# Shaping a minibinder against CIA30

The target is complex I intermediate-associated protein 30 (CIA30) from the Bacteroidota/Chlorobiota group, possibly a single domain of it.

Target sequence: MHSLLLFDFSASSDWSVWEIENDVVMGGKSSSKLSRSDAGNAVFTGDVSLENNGGFASMQYHFASKDISGCTKALIRLKGDGKKYQFRMKARLNEKASYIYNFKTSGEWQTIEIPLNQMEPTYRGNKLNQPNFTANEIQEVRLLIGNEKAENFRLEIDKIELQ

Starting binder, 87 residues: DDEETESERKLKKKIRKALRKIFKKLPAVSSFELIRKGRVKGELKIKYKLIATIHGEEEELDFIIPANGSNTFGLYETVREVKELAQ

A model of the two together, with the target as the first chain:
Amino acid sequence: MHSLLLFDFSASSDWSVWEIENDVVMGGKSSSKLSRSDAGNAVFTGDVSLENNGGFASMQYHFASKDISGCTKALIRLKGDGKKYQFRMKARLNEKASYIYNFKTSGEWQTIEIPLNQMEPTYRGNKLNQPNFTANEIQEVRLLIGNEKAENFRLEIDKIELQ
Amino acid sequence: DDEETESERKLKKKIRKALRKIFKKLPAVSSFELIRKGRVKGELKIKYKLIATIHGEEEELDFIIPANGSNTFGLYETVREVKELAQ
Repeated sequence: MHSLLLFDFSASSDWSVWEIENDVVMGGKSSSKLSRSDAGNAVFTGDVSLENNGGFASMQYHFASKDISGCTKALIRLKGDGKKYQFRMKARLNEKASYIYNFKTSGEWQTIEIPLNQMEPTYRGNKLNQPNFTANEIQEVRLLIGNEKAENFRLEIDKIELQ
Repeated sequence: DDEETESERKLKKKIRKALRKIFKKLPAVSSFELIRKGRVKGELKIKYKLIATIHGEEEELDFIIPANGSNTFGLYETVREVKELAQ
């Protein structure tokens, strides 16, 4: 079995490639941060606010194109808080479509399996009339929380892989 | 094209005010207008057209926002694109 490691937080000393992207650019009041647990995992925490037409917090990672030919799913080892989160990918940074998959966390350590062919294309709030993800490359991943309510959240993340 | 509720009407007005405040801070934006509304799985959604000057030319950017104000990542994408392209 071949596994492509996208990012392993405990194995990396440099997390600066991950950027916090919240609704502040449009005047929203959500806040979040990325910190390190005692085990070396990422801890993505914050407060989602609906003020000023906001309602999301996210963390994103851009990179040089990675060849994912032969991969059929993404795997995220994480411990959530029982809330729903969204995983997003872009095949190329200049492409309009962002491909999304929603998942619920259990409150325990788990591996979220995301079939790539179930990731749906969206752009500017539109579901695009095109196939689900089929590209052989990616340049961006994102984890996002936006559940139409104000809430505190905590997501601990070990690693992200493609298989 | 279901008739909108009073609650939805109030949210739509609130969203339009918020959009005006956001776009006033983006010098490249000259105007925006509602061009369509409709329902998807019972949720009222509003499509706006934004007119912005990008590289000296007027461009039209369409985006969709749910009338209830939820899930605003599409608005975020639109604002980011205008800021990046107007630079």

The site on the target includes a hydrophobic patch (Val25, Met26, Phe56, Leu144), charged residues (Glu21, Arg88, Arg142, Glu148) and a loop running from Tyr123 to Asn126. Every structure and outcome here comes from a prediction, and none was measured in a laboratory. Each mutant is built on the best binder so far, the incumbent, and compared with it.

## Helix 2 and strand 3

Problem: Is the F73L mutant predicted to bind less well than the incumbent?

Solution: Yes, less well. In the binder's helix 2, Phe73 lies against the target's Phe56, Arg88, Arg142 and Leu144. With leucine, the model cannot place the binder reliably. A flat ring probably suits these hydrophobic and arginine side chains better than a smaller, branched group.

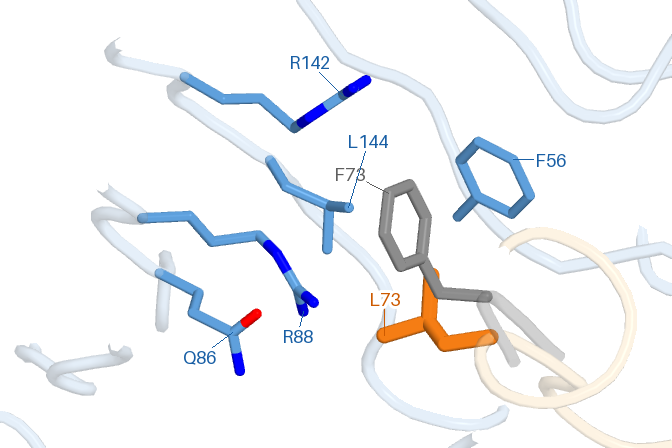
F73L beside target Phe56, Arg88, Arg142 and Leu144, with the old side chain gray, the new one orange and target residues blue. These views use one predicted model apiece and draw its polar contacts as dashes; only those that persist from model to model count as bonds in the text.

Problem: Would E77Y make predicted binding weaker or stronger?

Solution: Much weaker, most likely. Binder Glu77, also in helix 2, rests on target Arg124 and hydrogen-bonds to its backbone. Tyrosine is bulkier and uncharged, and no convincing complex emerges.

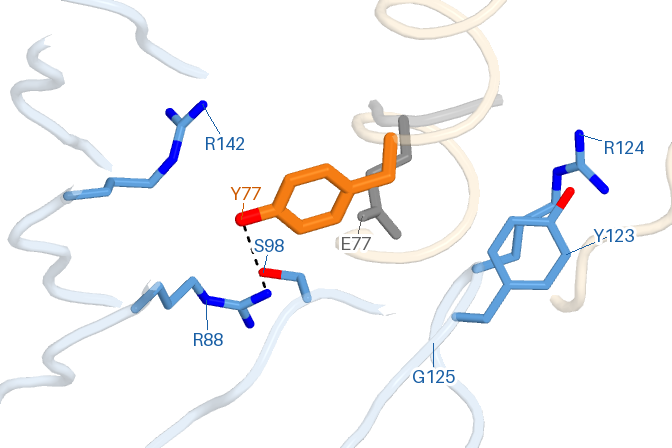
E77Y near target Arg88, Tyr123 and Arg124.

Problem: What happens to computed affinity when L61F+G74E+Y76F is introduced?

Solution: It holds steady. On binder strand 3, Phe61 touches target Arg124 as leucine did. In helix 2, Glu74 adds a salt bridge to target Arg88, while Phe76 gives up tyrosine's hydrogen bond to target Glu21 but reaches Met26. Binder Asp62 and Glu77 lose their hydrogen bonds to Arg124, so gains and losses may cancel. The incumbent stays.

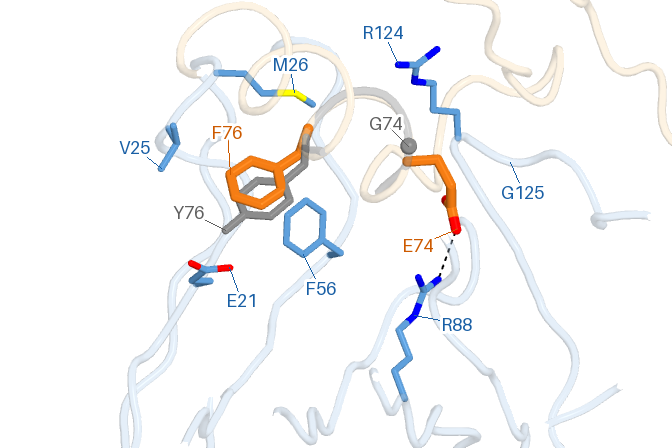
Y76F and G74E among target Glu21, Met26, Phe56 and Arg88.

Problem: A basic question, but what does E77N do to predicted affinity?

Solution: It reduces it sharply. Binder Glu77's hold on target Arg124 gives way to an uncertain docking. Asparagine can form hydrogen bonds, but it is shorter and neutral, so polarity alone seems insufficient.

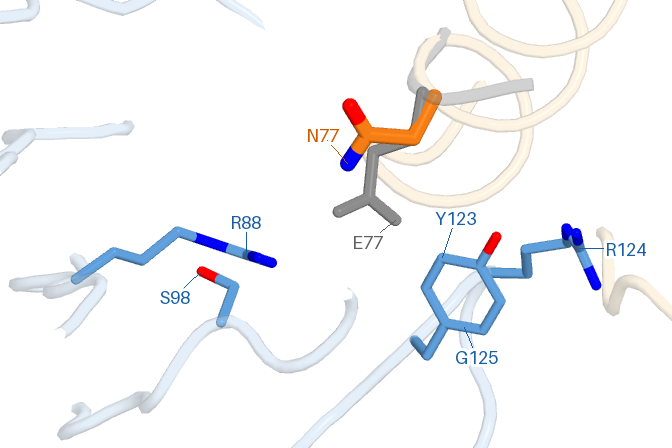
E77N beside target Tyr123, Arg124 and Gly125.

Problem: Is F63Y+F73R expected to bind less well than the incumbent?

Solution: Yes, and the model finds no dependable arrangement. Binder Phe63, which leans on target Arg124 from strand 3, gains a hydroxyl. Arg73 would put a positive charge near target Arg88 and Arg142. Repulsion is plausible, though the two changes cannot be judged separately.

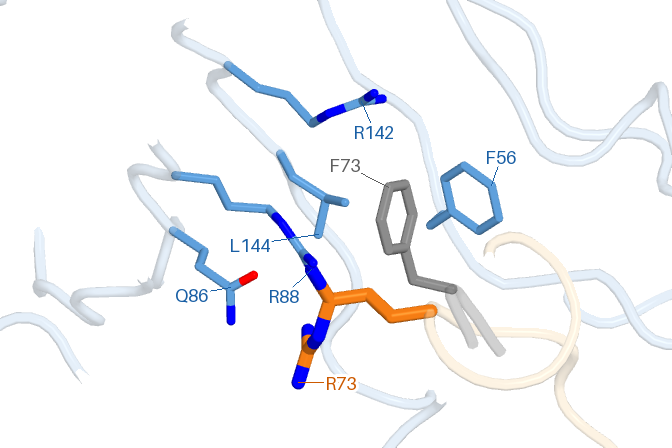
F73R facing target Phe56, Arg88 and Arg142.

Problem: Would I64V+T72I+R80K bind more weakly or more strongly in the model?

Solution: Probably neither. Binder Val64 keeps the strand's backbone hydrogen bond to target Arg124. In the loop before helix 2, Ile72 adds target Gly55 and Phe56 to threonine's contact with Met26. Lys80, in the helix, keeps the salt bridge to target Glu21 but leaves Val25. None of these changes is kept.

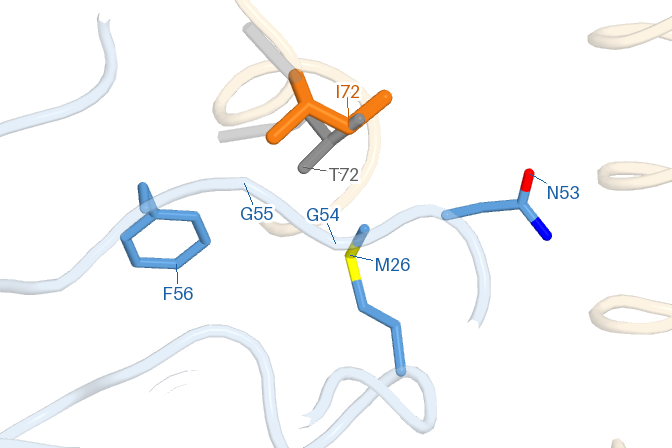
T72I beside target Met26, Gly55 and Phe56.

Problem: What happens to predicted affinity with E77A?

Solution: It falls steeply, and the binder has no settled position. Alanine cannot make binder Glu77's hydrogen bond to target Arg124. Large, polar and small replacements have now all fared badly, suggesting that glutamate's reach and charge both matter.

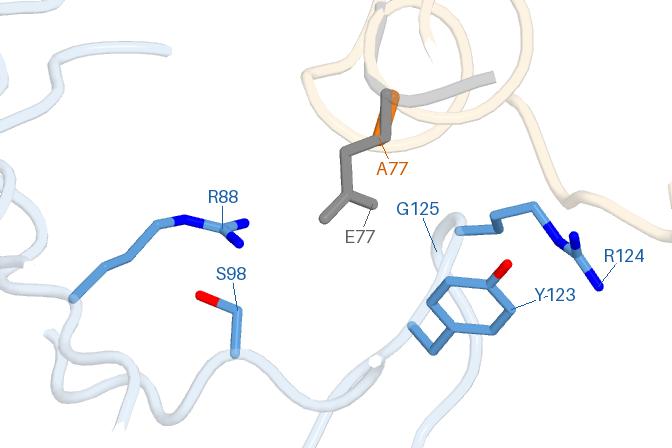
E77A near target Arg88 and Arg124.

Problem: And what does F63Y+E77P do to computed affinity?

Solution: It reduces it greatly. Both binder positions formerly touched target Arg124, and the complex is now poorly defined. Proline removes the carboxylate and may distort helix 2. Losing Glu77 could explain the result, leaving Tyr63's share unknown.

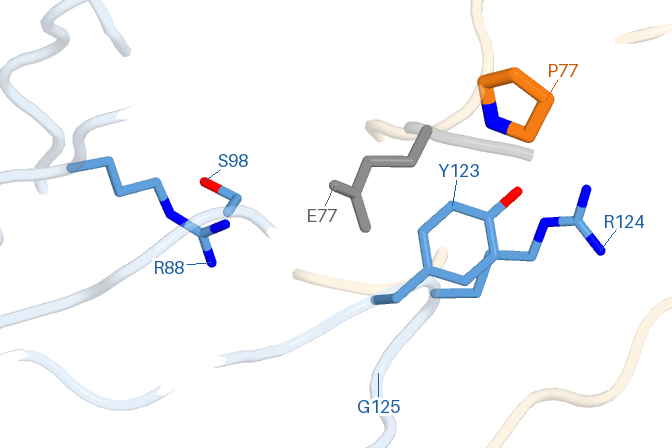
E77P, laid onto the earlier design's pose, near target Tyr123 and Arg124.

## The loop and the helix it leads into

Problem: Is S70G predicted to bind less well than the incumbent?

Solution: No, it is predicted to bind better. In the binder's loop, Ser70 hydrogen-bonded to target Glu148. Glycine only grazes that residue, Leu50 and the Gly54–Phe56 stretch, but binder Asn71 now meets target Gly146. A more flexible backbone may let the loop settle more comfortably. This mutant becomes the incumbent.

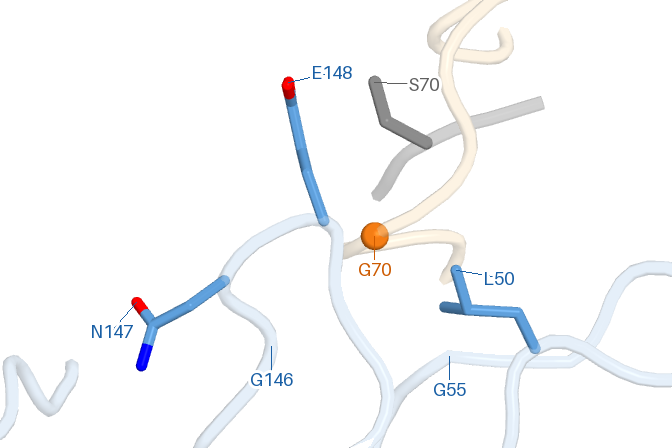
S70G among target Leu50, Gly55, Gly146 and Glu148.

Problem: Would L61F+Y76E weaken or strengthen modelled binding?

Solution: Strengthen it, most likely. Binder Phe61 keeps the contact with target Arg124. Glu76 still lies on target Val25 and Phe56, but trades tyrosine's hydrogen bond to Glu21 for a normally unfavorable pairing of like charges. Binder Thr72 and Val79 gain contacts with target Met26 and Val25, respectively, so better seating may compensate. Neither change can be credited alone, and both carry forward.

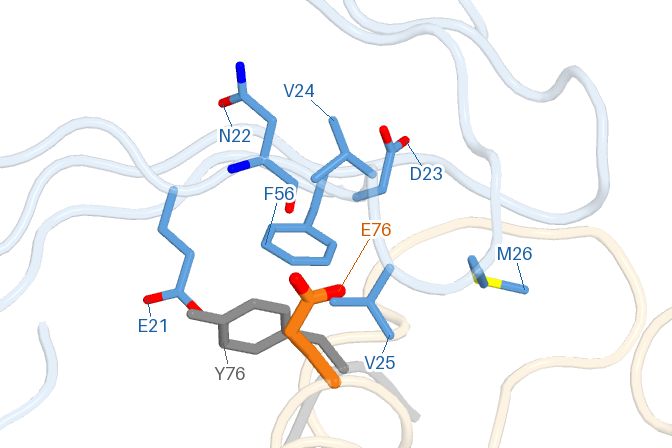
Y76E near target Glu21, Val25 and Phe56.

Problem: What happens to expected affinity when T78Y+R80K is introduced?

Solution: It drops a long way, with no trustworthy docking. In helix 2, binder Thr78 only brushed target Arg124, while Arg80 formed a salt bridge with target Glu21. Lysine preserved that bridge in an earlier mutant, so suspicion falls on the bulky tyrosine, though it is not tested alone.

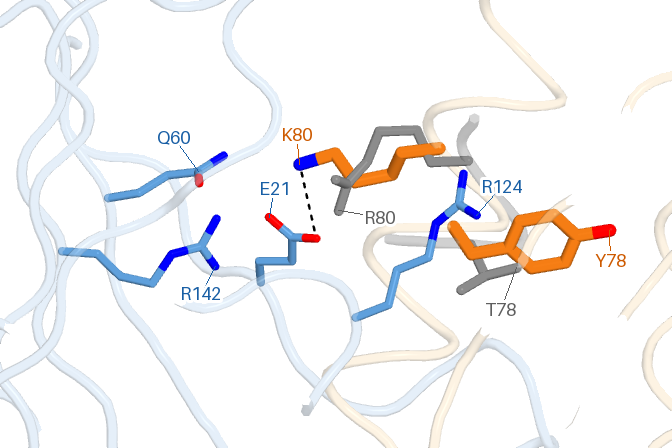
T78Y and R80K with target Glu21, Arg124 and Arg142.

## The strand edge and the hydrophobic patch

Problem: A simple question: what does I64V alone do to predicted affinity?

Solution: It raises it. Like isoleucine, binder Val64 pairs its backbone with target Arg124 and touches Gly125 and Asn126. Both residues suit a strand, and the unchanged contacts do not explain the gain. Val64 joins the incumbent.

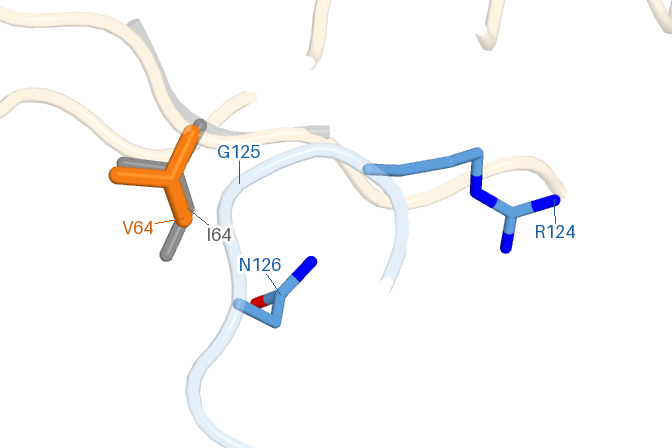
I64V against target Arg124, Gly125 and Asn126.

Problem: Is G70S+E76L predicted to bind less well than the incumbent?

Solution: Yes, less well. By now binder Gly70 makes backbone hydrogen bonds with target Gly54 and Gly55, and Glu76 bonds to the backbone of target Val25. Ser70 merely touches target Glu148, while Leu76 covers Val25, Met26 and Phe56 without a hydrogen bond. The lost bonds may outweigh the added hydrophobic contact, so both changes are dropped.

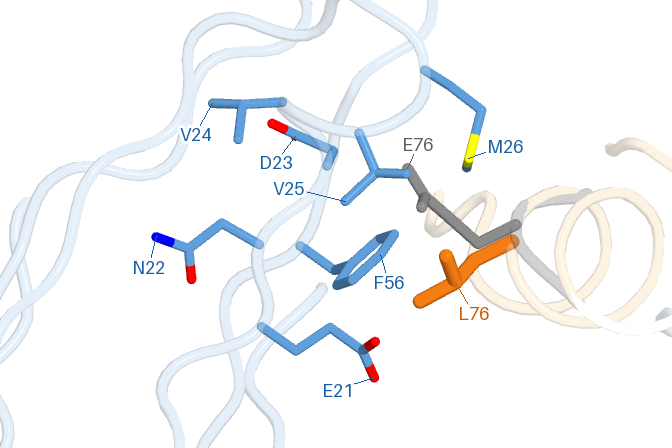
E76L beside target Glu21, Val25, Met26 and Phe56.

## Around the target's Asn53 and Gly146

Problem: Would T72P make predicted binding weaker or stronger?

Solution: Far weaker, most likely. Binder Thr72 rests on target Met26, and with proline the model loses a clear placement. Proline restricts the backbone, which this incumbent may accommodate poorly.

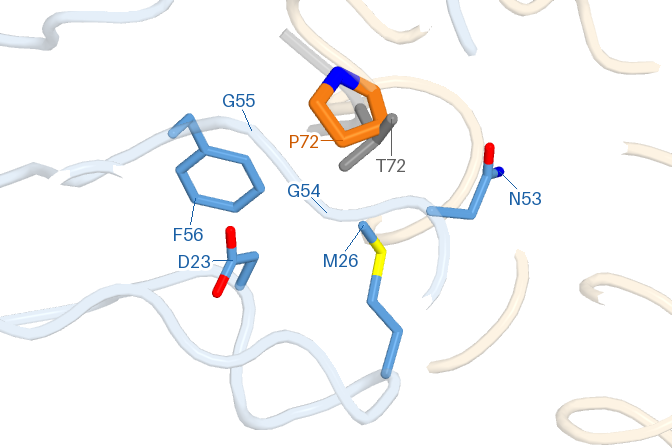
T72P near target Met26, Asn53 and Phe56.

Problem: What happens to computed affinity with A18S+A28G+T72P?

Solution: It rises, and all three changes are kept. In binder helix 1, Ser18 hydrogen-bonds to target Asn53, which alanine scarcely reached. Loop position 28 has no lasting target contact either way. Pro72 now lies along target Asn53 to Phe56, while binder Asn68 and Asn71 gain hydrogen bonds to target Glu148 and Gly146, respectively. Proline's effect evidently depends on its companions, though we cannot tell which one matters.

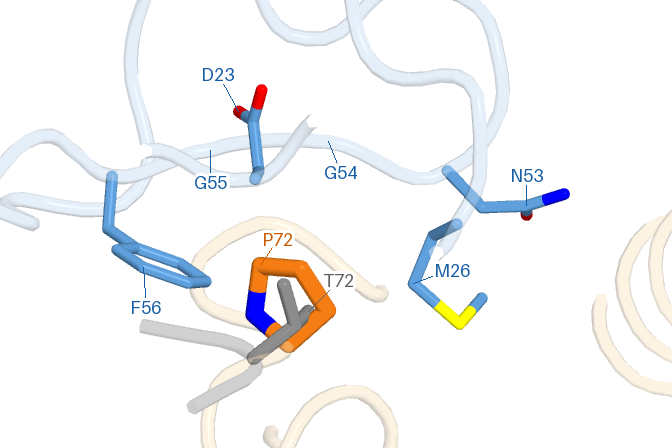
T72P with target Asn53, Gly54, Gly55 and Phe56.

Problem: Forgive a plain question, but what does N71T do to predicted affinity?

Solution: It reduces it severely. In the binder's loop, threonine touches target Gly146 and hydrogen-bonds to its backbone, just as asparagine did. The contacts offer no explanation, although a branched side chain might strain the loop. Asn71 stays.

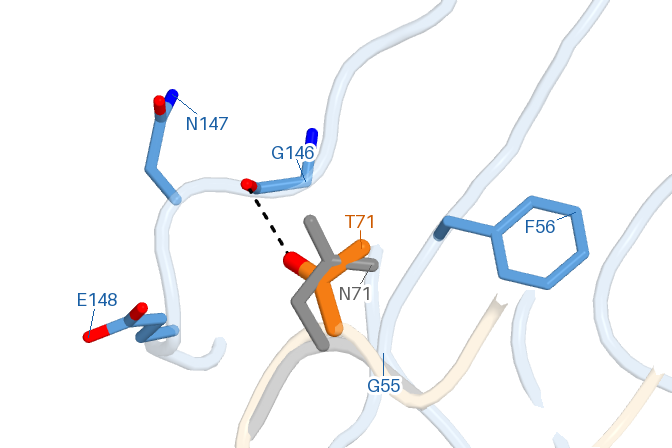
N71T beside target Gly146, Asn147 and Glu148.

## What this target wants

The best design carries A18S+A28G+L61F+I64V+S70G+T72P+Y76E. It is predicted to bind far better than the starting binder, with a confidently modelled interface.

Final sequence: DDEETESERKLKKKIRKSLRKIFKKLPGVSSFELIRKGRVKGELKIKYKLIATIHGEEEEFDFVIPANGGNPFGLEETVREVKELAQ

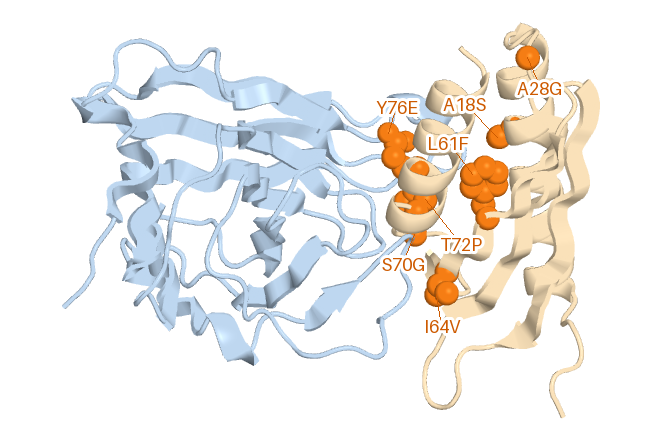
The final complex, with the target pale blue, the binder pale orange and side chains that differ from the start as orange spheres.

The predictions favor a binder that surrounds target Arg124. Binder Glu77 bonds to its backbone, Glu81 forms a salt bridge with it, Phe61 and Phe63 rest against it, and Val64 supplies backbone pairing. Of these, Glu77 has the strongest support, since every replacement fares much worse.

They also favor an aromatic ring at binder position 73, against target Phe56, Arg88, Arg142 and Leu144. Binder Leu75 and Val79 provide hydrophobic cover for target Met26, Glu76 lies along Val25, and a positive charge at position 80 pairs with target Glu21.

In the binder's loop, the preferred residues are a flexible glycine at 70 and asparagine at 71, with Pro72 favored only alongside Ser18 and Gly28. The predictions argue against replacing Glu77, Phe73 or Asn71, against introducing Pro72 alone and, less certainly, against bulk at position 78.